User: What is the target, and where does the binder sit on it?

Advisor: The target is a head-to-tail stopper protein from Bacillota. The site spans several strands and their adjoining loops, including the N-terminus, and mixes positively charged side chains with hydrophobic patches.

User: Here is the target sequence: MSVRNANITLYHREYNPEQGQDVWTRTPYTGVSWYGGREVTTGTGGDTAADGYTVRIFTNEAVTVQPGDIVVQGIVSDEITSASQLTQKYPESWRVTLVRDNRRGGLAHWRIGGE

And here is the starting binder, an 88-residue minibinder: SREKRIRMKLLKLMKKAFEAEDKGDKKEEDRLIKEFDNYLKENGKEKEYKKAEKKYEKYAKSPDPEEGYALLLFFGKPAREEAEKRLQ

This is the structural model for those sequences.
């Protein structure tokens, strides 16, 4: 069972046209559900490597997140200018590829998936 | 005990709903969310659950891991102990 088994830091990327570059802001989320890890999938044509991560944040509030954002396991405070500064430093960091707003009923949450 | 049984069924429904969500089975997910909500009502747990949700909302962005446990306390001691090991 992996209910409420992690804390994360969500790094949200927004392009700043005045600076001509991405700006990263970070939000800690405690007590999230974390599932997944690295997998090797062998298909008919050979091996493929796929990472599948899922985080559920149990909030009825908006979560500012989009594909391309980075999730880091734990509560960290790094200031960054690029995603590689996190993914090279933190083995359990990954890129968001899926965001689902599932805020309904008694199980309201945001589902955030990625690799 | 009856209280432990109620909490364990709520946890099981939640896990099943998340499994259905992961599979993209929207019909089953919707059914399980409704079953979860109905079970809360039938067993008089709505107020207690809402209180836990409210406490979590207050502390969800806190860097203090202990405040992140508010909702897990609703599910009982074994789930809390498990979460603490992983937050370590």
């Amino acid at each position: 069972m992996s209910v409420r088994n992690a804390n994360i830091t969500l790094y949200h990327r927004e392009y700043n046209p005045e600076q001509g570059q991405d700006v990263w802001t970070r939000t800690p989320y405690t007590g999230v559900s974390w599932y997944g890890g690295r997998e090797v999938t062998t298909g008919t044509g050979g091996d493929t490597a796929a990472d599948g991560y899922t985080v559920r944040i149990f909030t009825n509030e908006a979560v500012t997140v989009q594909p391309g954002d980075i999730v880091v396991q734990g509560i960290v405070s790094d200031e960054i200018t690029s995603a590689s500064q996190l993914t090279q430093k933190y083995p359990e960091s990954w890129r968001v590829t899926l965001v689902r707003d599932n805020r309904r009923g008694g199980l309201a949450h945001w589902r955030i998936g990625g690799e | 005990s009856r209280e432990k049984r109620i909490r364990m069924k709520l946890l099981k429904l939640m896990k099943k709903a998340f499994e259905a969500e992961d599979k993209g089975d929207k019909k089953e997910e919707d059914r399980l969310i409704k079953e979860f909500d109905n079970y809360l009502k039938e067993n008089g747990k709505e107020k207690e659950y809402k209180k836990a949700e409210k406490k979590y909302e207050k502390y969800a962005k806190s860097p203090d891991p202990e405040e992140g446990y508010a909702l897990l306390l609703f599910f009982g001691k074994p789930a809390r102990e498990e979460a603490e090991k992983r937050l370590q």

How do they meet?

Advisor: Binder helix 1 lies against target V3, R56, F58 and H109, while helix 2 meets the target loop from R104 to L107. Helix 3 and the following loop reach target T30 and T59, and the binder's later segments lie near the target's N-terminus. All structures and binding effects here come from computation, not measurement.

User: What does the binder swap A60K do?

Advisor: Predicted binding is greatly improved. In the loop after helix 3, alanine only hydrogen-bonds to target T30 through its backbone. Lysine keeps that bonding, lies against target Y29 and T59, and forms a salt bridge with target E61. Its reach and charge probably explain the gain. This mutant becomes the running best.

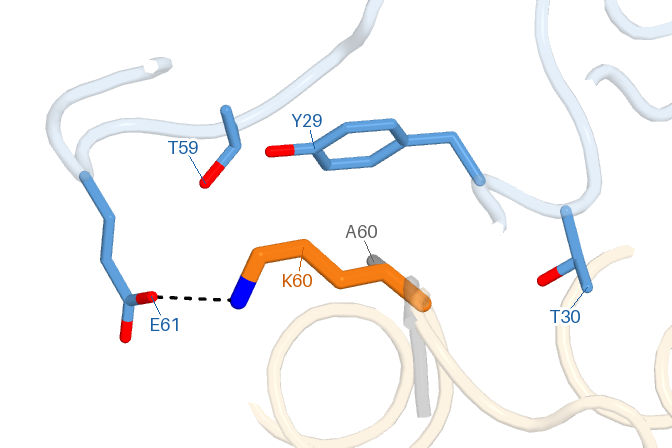
A60K, with the old side chain in gray, the new one in orange, and target Y29, T30, T59 and E61 in blue. In every panel, a dashed line is a polar contact in that particular model; the discussion ignores those that don't recur across predictions.

User: What about adding A83R?

Advisor: Predicted binding is essentially unchanged. The helix 5 alanine touches target N5, whereas arginine finds no lasting partner, so that contact seems to matter little. The swap is not kept.

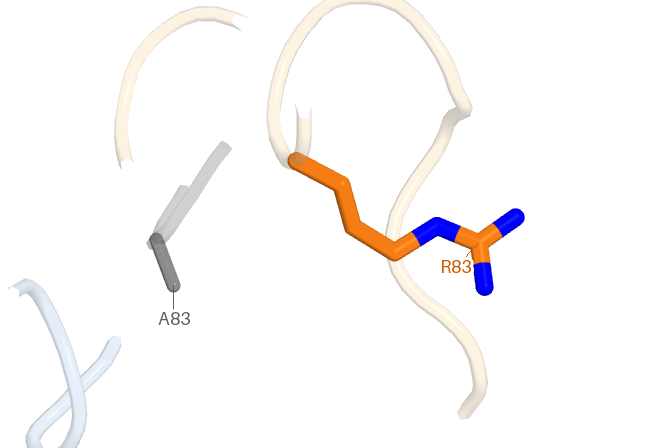
A83R, with the old binder laid onto the new pose and no target residue near enough to draw.

User: And A70S with R86P?

Advisor: This mutant is expected to be a stronger binder. Both positions are in loops. Where alanine has no steady contact, serine hydrogen-bonds to target N5 and rests against G31, while proline gives up arginine's contacts with target N5 and W34. Elsewhere, binder Y56, P65 and Y69 gain contacts with target G31, I75 and T30 respectively, and binder L71 leaves target R4. This comparison cannot divide the credit. Both swaps join A60K in the running best.

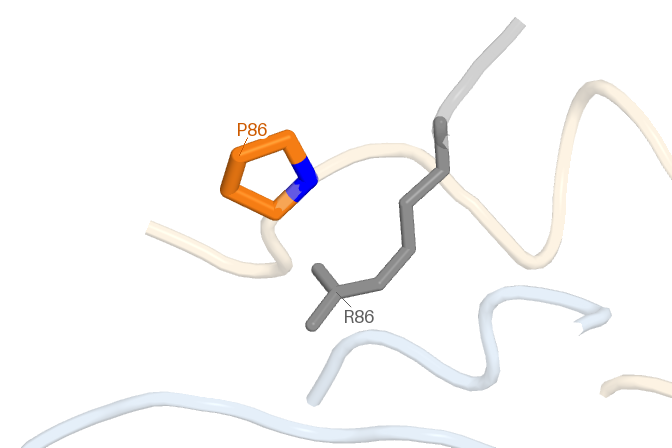
R86P, with the old binder laid onto the new pose and no target residue within drawing range.

User: How does E21Q fare?

Advisor: Predicted affinity falls sharply. The helix 1 glutamate forms a salt bridge with target R56, hydrogen-bonds to target N102 and H109, and touches target R111. With glutamine, the binder cannot be placed reliably. Glutamine is similar in size but neutral, which suggests that the negative charge matters.

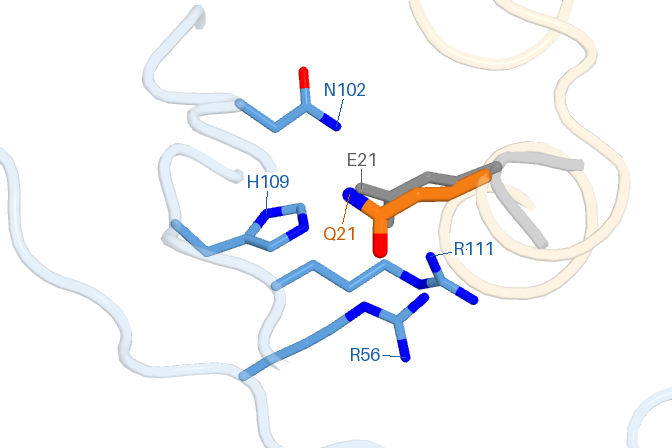
E21Q laid onto the earlier pose, beside target R56, N102, H109 and R111.

User: And E21H?

Advisor: It is strongly disfavored by the calculation. The binder takes a different pose, with histidine contacting target N102, R104, L107 and H109. The salt bridge to target R56 is gone, and the new contacts apparently cannot make up for it.

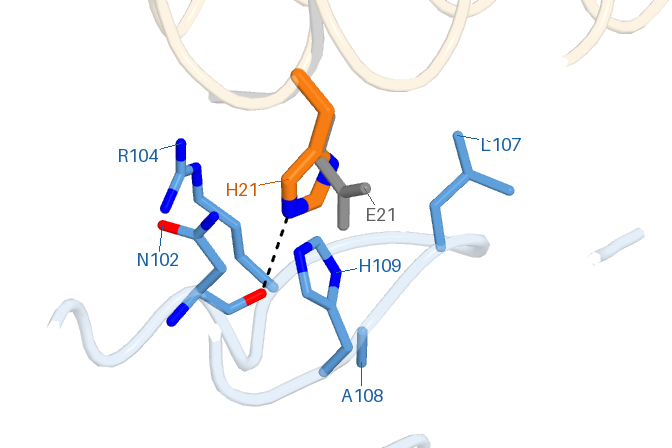
E21H, with the old binder laid onto the new pose, near target N102, R104, L107 and H109.

User: What happens with F18G and D30E?

Advisor: Predicted binding is greatly reduced, and no dependable pose emerges. In the running best, F18 on helix 1 nestles against target R56, F58 and H109, and D30 on helix 2 pairs with target R104. Losing the ring seems more disruptive than lengthening the acid, but the effects are not separated here.

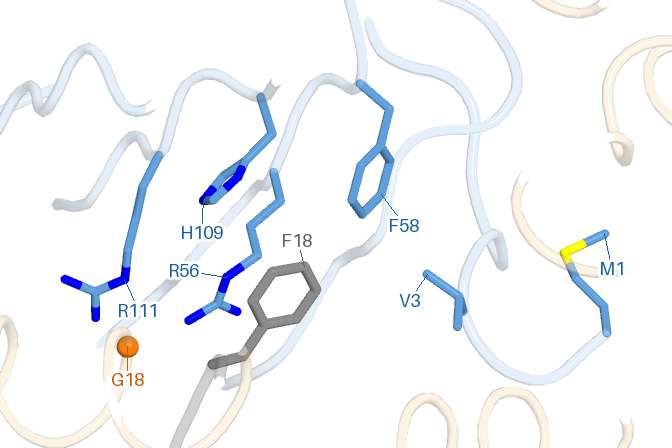
F18G among target V3, R56, F58, H109 and R111.

User: What about K4F with K15L?

Advisor: Predicted affinity holds about level. Both sit on helix 1. Position 4 has no steady target contact with either residue, and leucine at 15 touches target V3 as lysine does, so neither charge appears important. The pair is not carried forward.

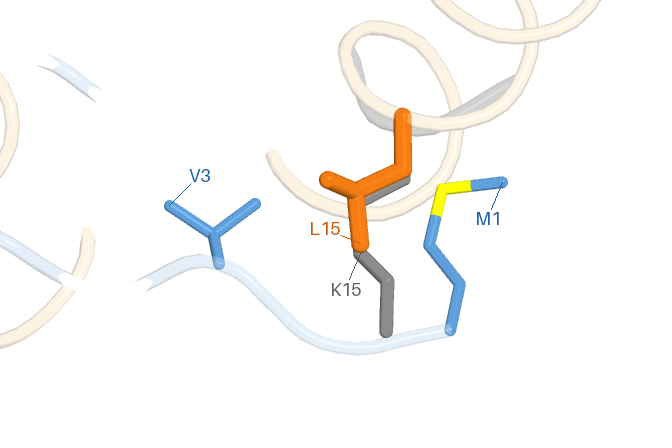
K15L beside target M1 and V3.

User: What does P86R do?

Advisor: Restoring arginine is expected to hurt. Unlike proline, it touches target N5 and hydrogen-bonds to its backbone. However, despite some added packing elsewhere, binder S70 loses its bond to target N5, and binder P65 and Y69 lose target I75 and T30. This isolates a benefit of proline when S70 is present, perhaps through how the binder's middle loop settles.

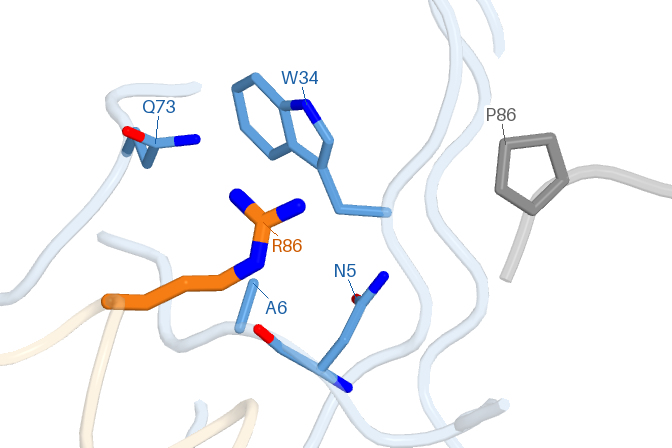
P86R, with the old binder laid onto the new pose, near target N5, A6, W34 and Q73.

User: And its neighbor, K85I?

Advisor: Predicted binding is reduced. This loop lysine only grazes target M1 and S2, and isoleucine makes no lasting contact. Binder Y69 and S70 lose their hydrogen bonds to target T30 and N5, so the cost may be indirect.

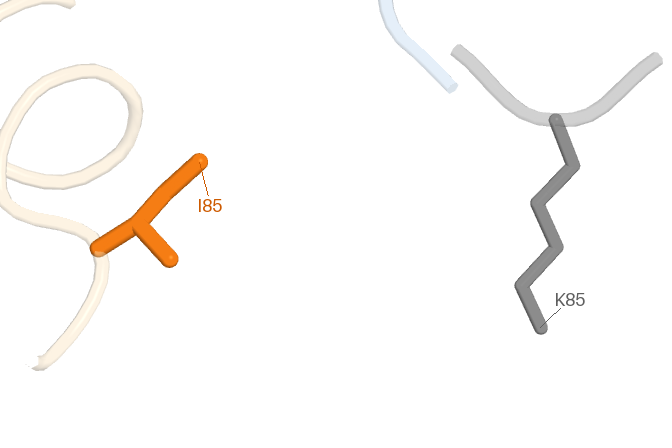
K85I, with the old binder laid onto the new pose and no target residue close enough to show.

User: How do E53L and E57R fare together?

Advisor: The mutant is expected to be a much weaker binder. On helix 3, position 53 only brushes the target either way. Binder E57 hydrogen-bonds to target T59 and the N60 backbone, whereas arginine touches both but bonds to the target F58 backbone instead. Helix 2 also loses packing against target R104 and G106. These losses may outweigh any relief of repulsion from target E61, though neither swap can be blamed alone.

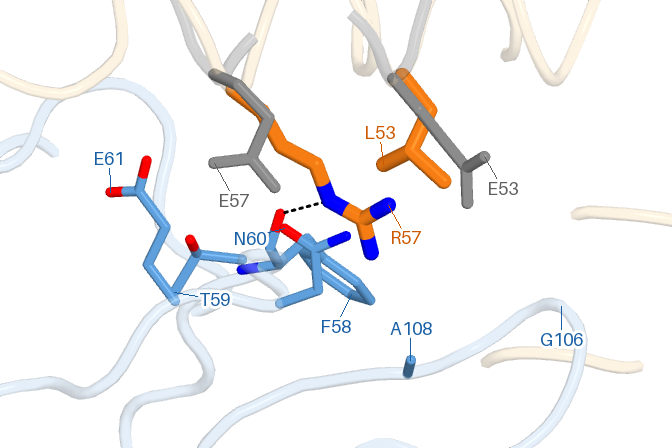
E57R and E53L with target F58, T59, N60, E61 and G106.

User: What about F18E alone?

Advisor: Predicted affinity drops steeply, and the binder has no reliable placement. An acid might seem suited to nearby target R56, but it cannot supply the ring's broad contact with target R56, F58 and H109. Lost packing would also fit the F18G mutant.

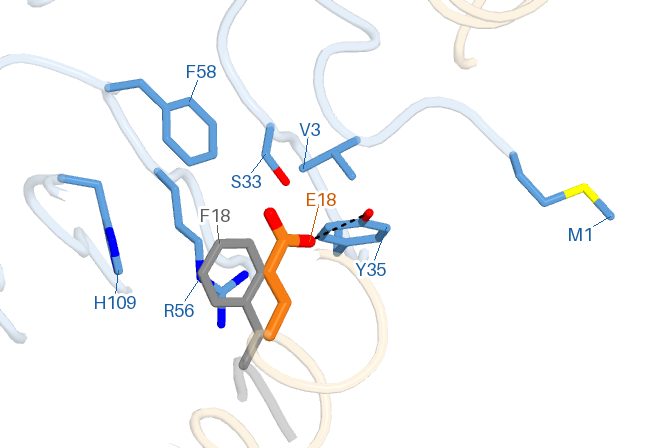
F18E among target V3, Y35, R56, F58 and H109.

User: And E19D with A83S?

Advisor: The calculation disfavors this pair. The shorter acid on helix 1 loses glutamate's contact with target M1, and serine loses the backbone hydrogen bond that A83 makes to target V3 in the running best. Either could loosen the hold on the target's N-terminus.

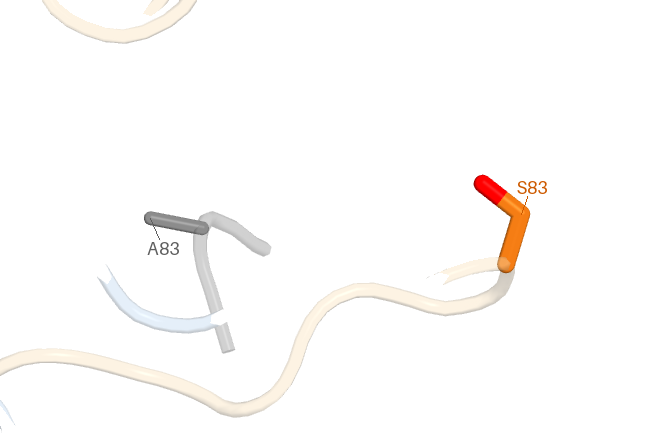
A83S, with the old binder laid onto the new pose and no target residue in drawing range.

User: What do K61W and E84L do?

Advisor: They are expected to hurt considerably. The loop lysine lies against target T27 and Y29, while tryptophan meets T27 and P28. On helix 5, E84 touches target R4 and bonds through its backbone to target S2, but leucine only skims R4 and N5. Binder Y56, P65 and Y69 lose contacts too. Each swap's share is unclear.

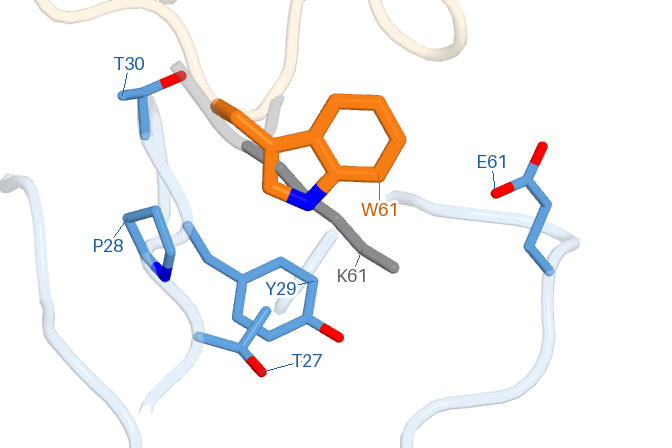
K61W with target T27, P28, Y29, T30 and E61.

User: How about K60M with E84R?

Advisor: Predicted affinity falls. Methionine keeps lysine's packing and backbone bonding but cannot form the salt bridge with target E61. Arginine at 84 loses the contacts with target S2 and R4. Either loss could be responsible.

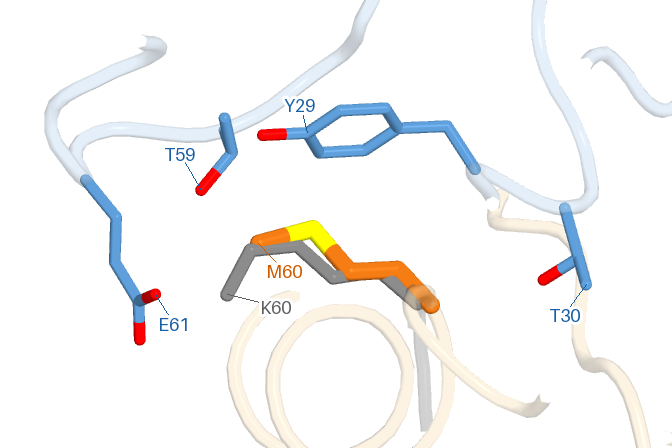
K60M beside target Y29, T30, T59 and E61.

User: What does Y69Q do?

Advisor: It is expected to give a weaker binder. This loop position trades a backbone hydrogen bond with target T30 for a bond to target N5, while binder S70 loses N5 and binder P65 leaves target I75. Glutamine may compete with the serine and unsettle the loop.

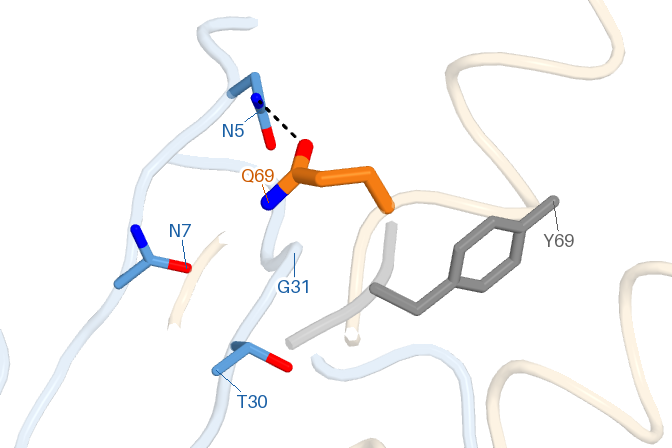
Y69Q near target N5, N7, T30 and G31.

User: And E21Y with Y69E?

Advisor: Predicted binding is severely reduced. No trustworthy pose remains, so new contacts cannot be read. Removing the acid that pairs with target R56 fits the other swaps at position 21, though replacing Y69, whose backbone bonds to target T30, may contribute.

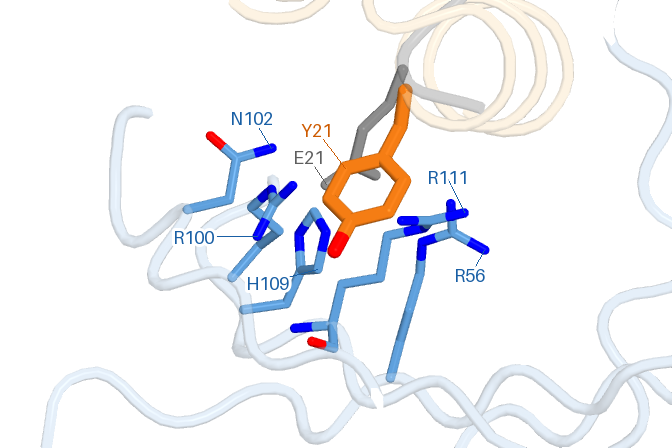
E21Y laid onto the earlier pose, near target R56, R100, N102, H109 and R111.

User: What about K26R?

Advisor: Predicted binding stays about the same. Both residues put a positive charge on helix 2 near target R104, and arginine's added contact with it brings no evident benefit. The running best keeps lysine.

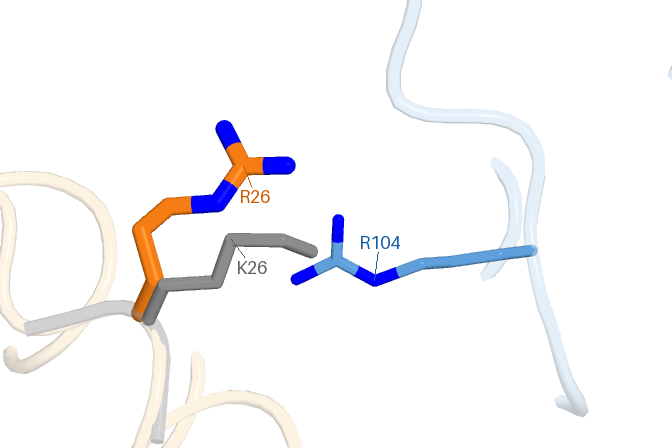
K26R beside target R104.

User: Which design ranks best overall?

Advisor: The one carrying A60K, A70S and R86P, which is predicted to bind far better than the start and has a confidently modelled interface.

Its sequence is: SREKRIRMKLLKLMKKAFEAEDKGDKKEEDRLIKEFDNYLKENGKEKEYKKAEKKYEKYKKSPDPEEGYSLLLFFGKPAREEAEKPLQ

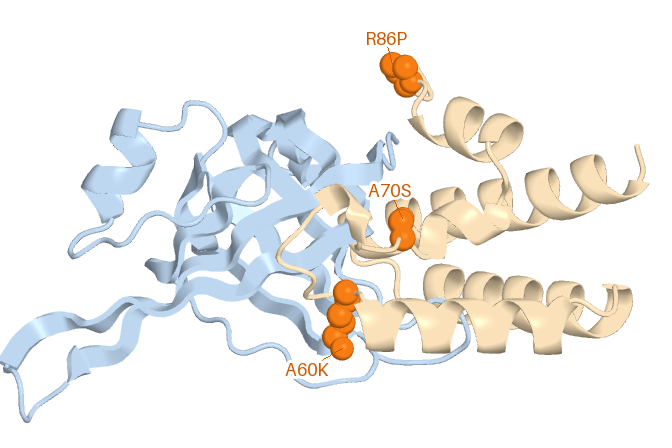
The final complex, with the target in pale blue, the binder in pale orange, and side chains that differ from the start as orange spheres.

User: What does this target want from a binder?

Advisor: The predictions favor glutamate at binder position 21, facing target R56, N102 and H109, and phenylalanine at 18, against target R56, F58 and H109. Binder D22, E29 and D30 add salt bridges to the target's arginines, though none is varied alone. At 60, the calculation favors lysine, long enough to lie along target Y29 and pair with target E61. It also favors proline at 86 alongside serine at 70, and keeping binder Y69 and K85. Paired swaps suggest, less certainly, keeping binder E57, K61 and E84.

The changes to avoid, by these predictions, are removing the charge at 21 or the ring at 18, and disturbing the binder loop that bonds to target T30 and N5, even from distant positions.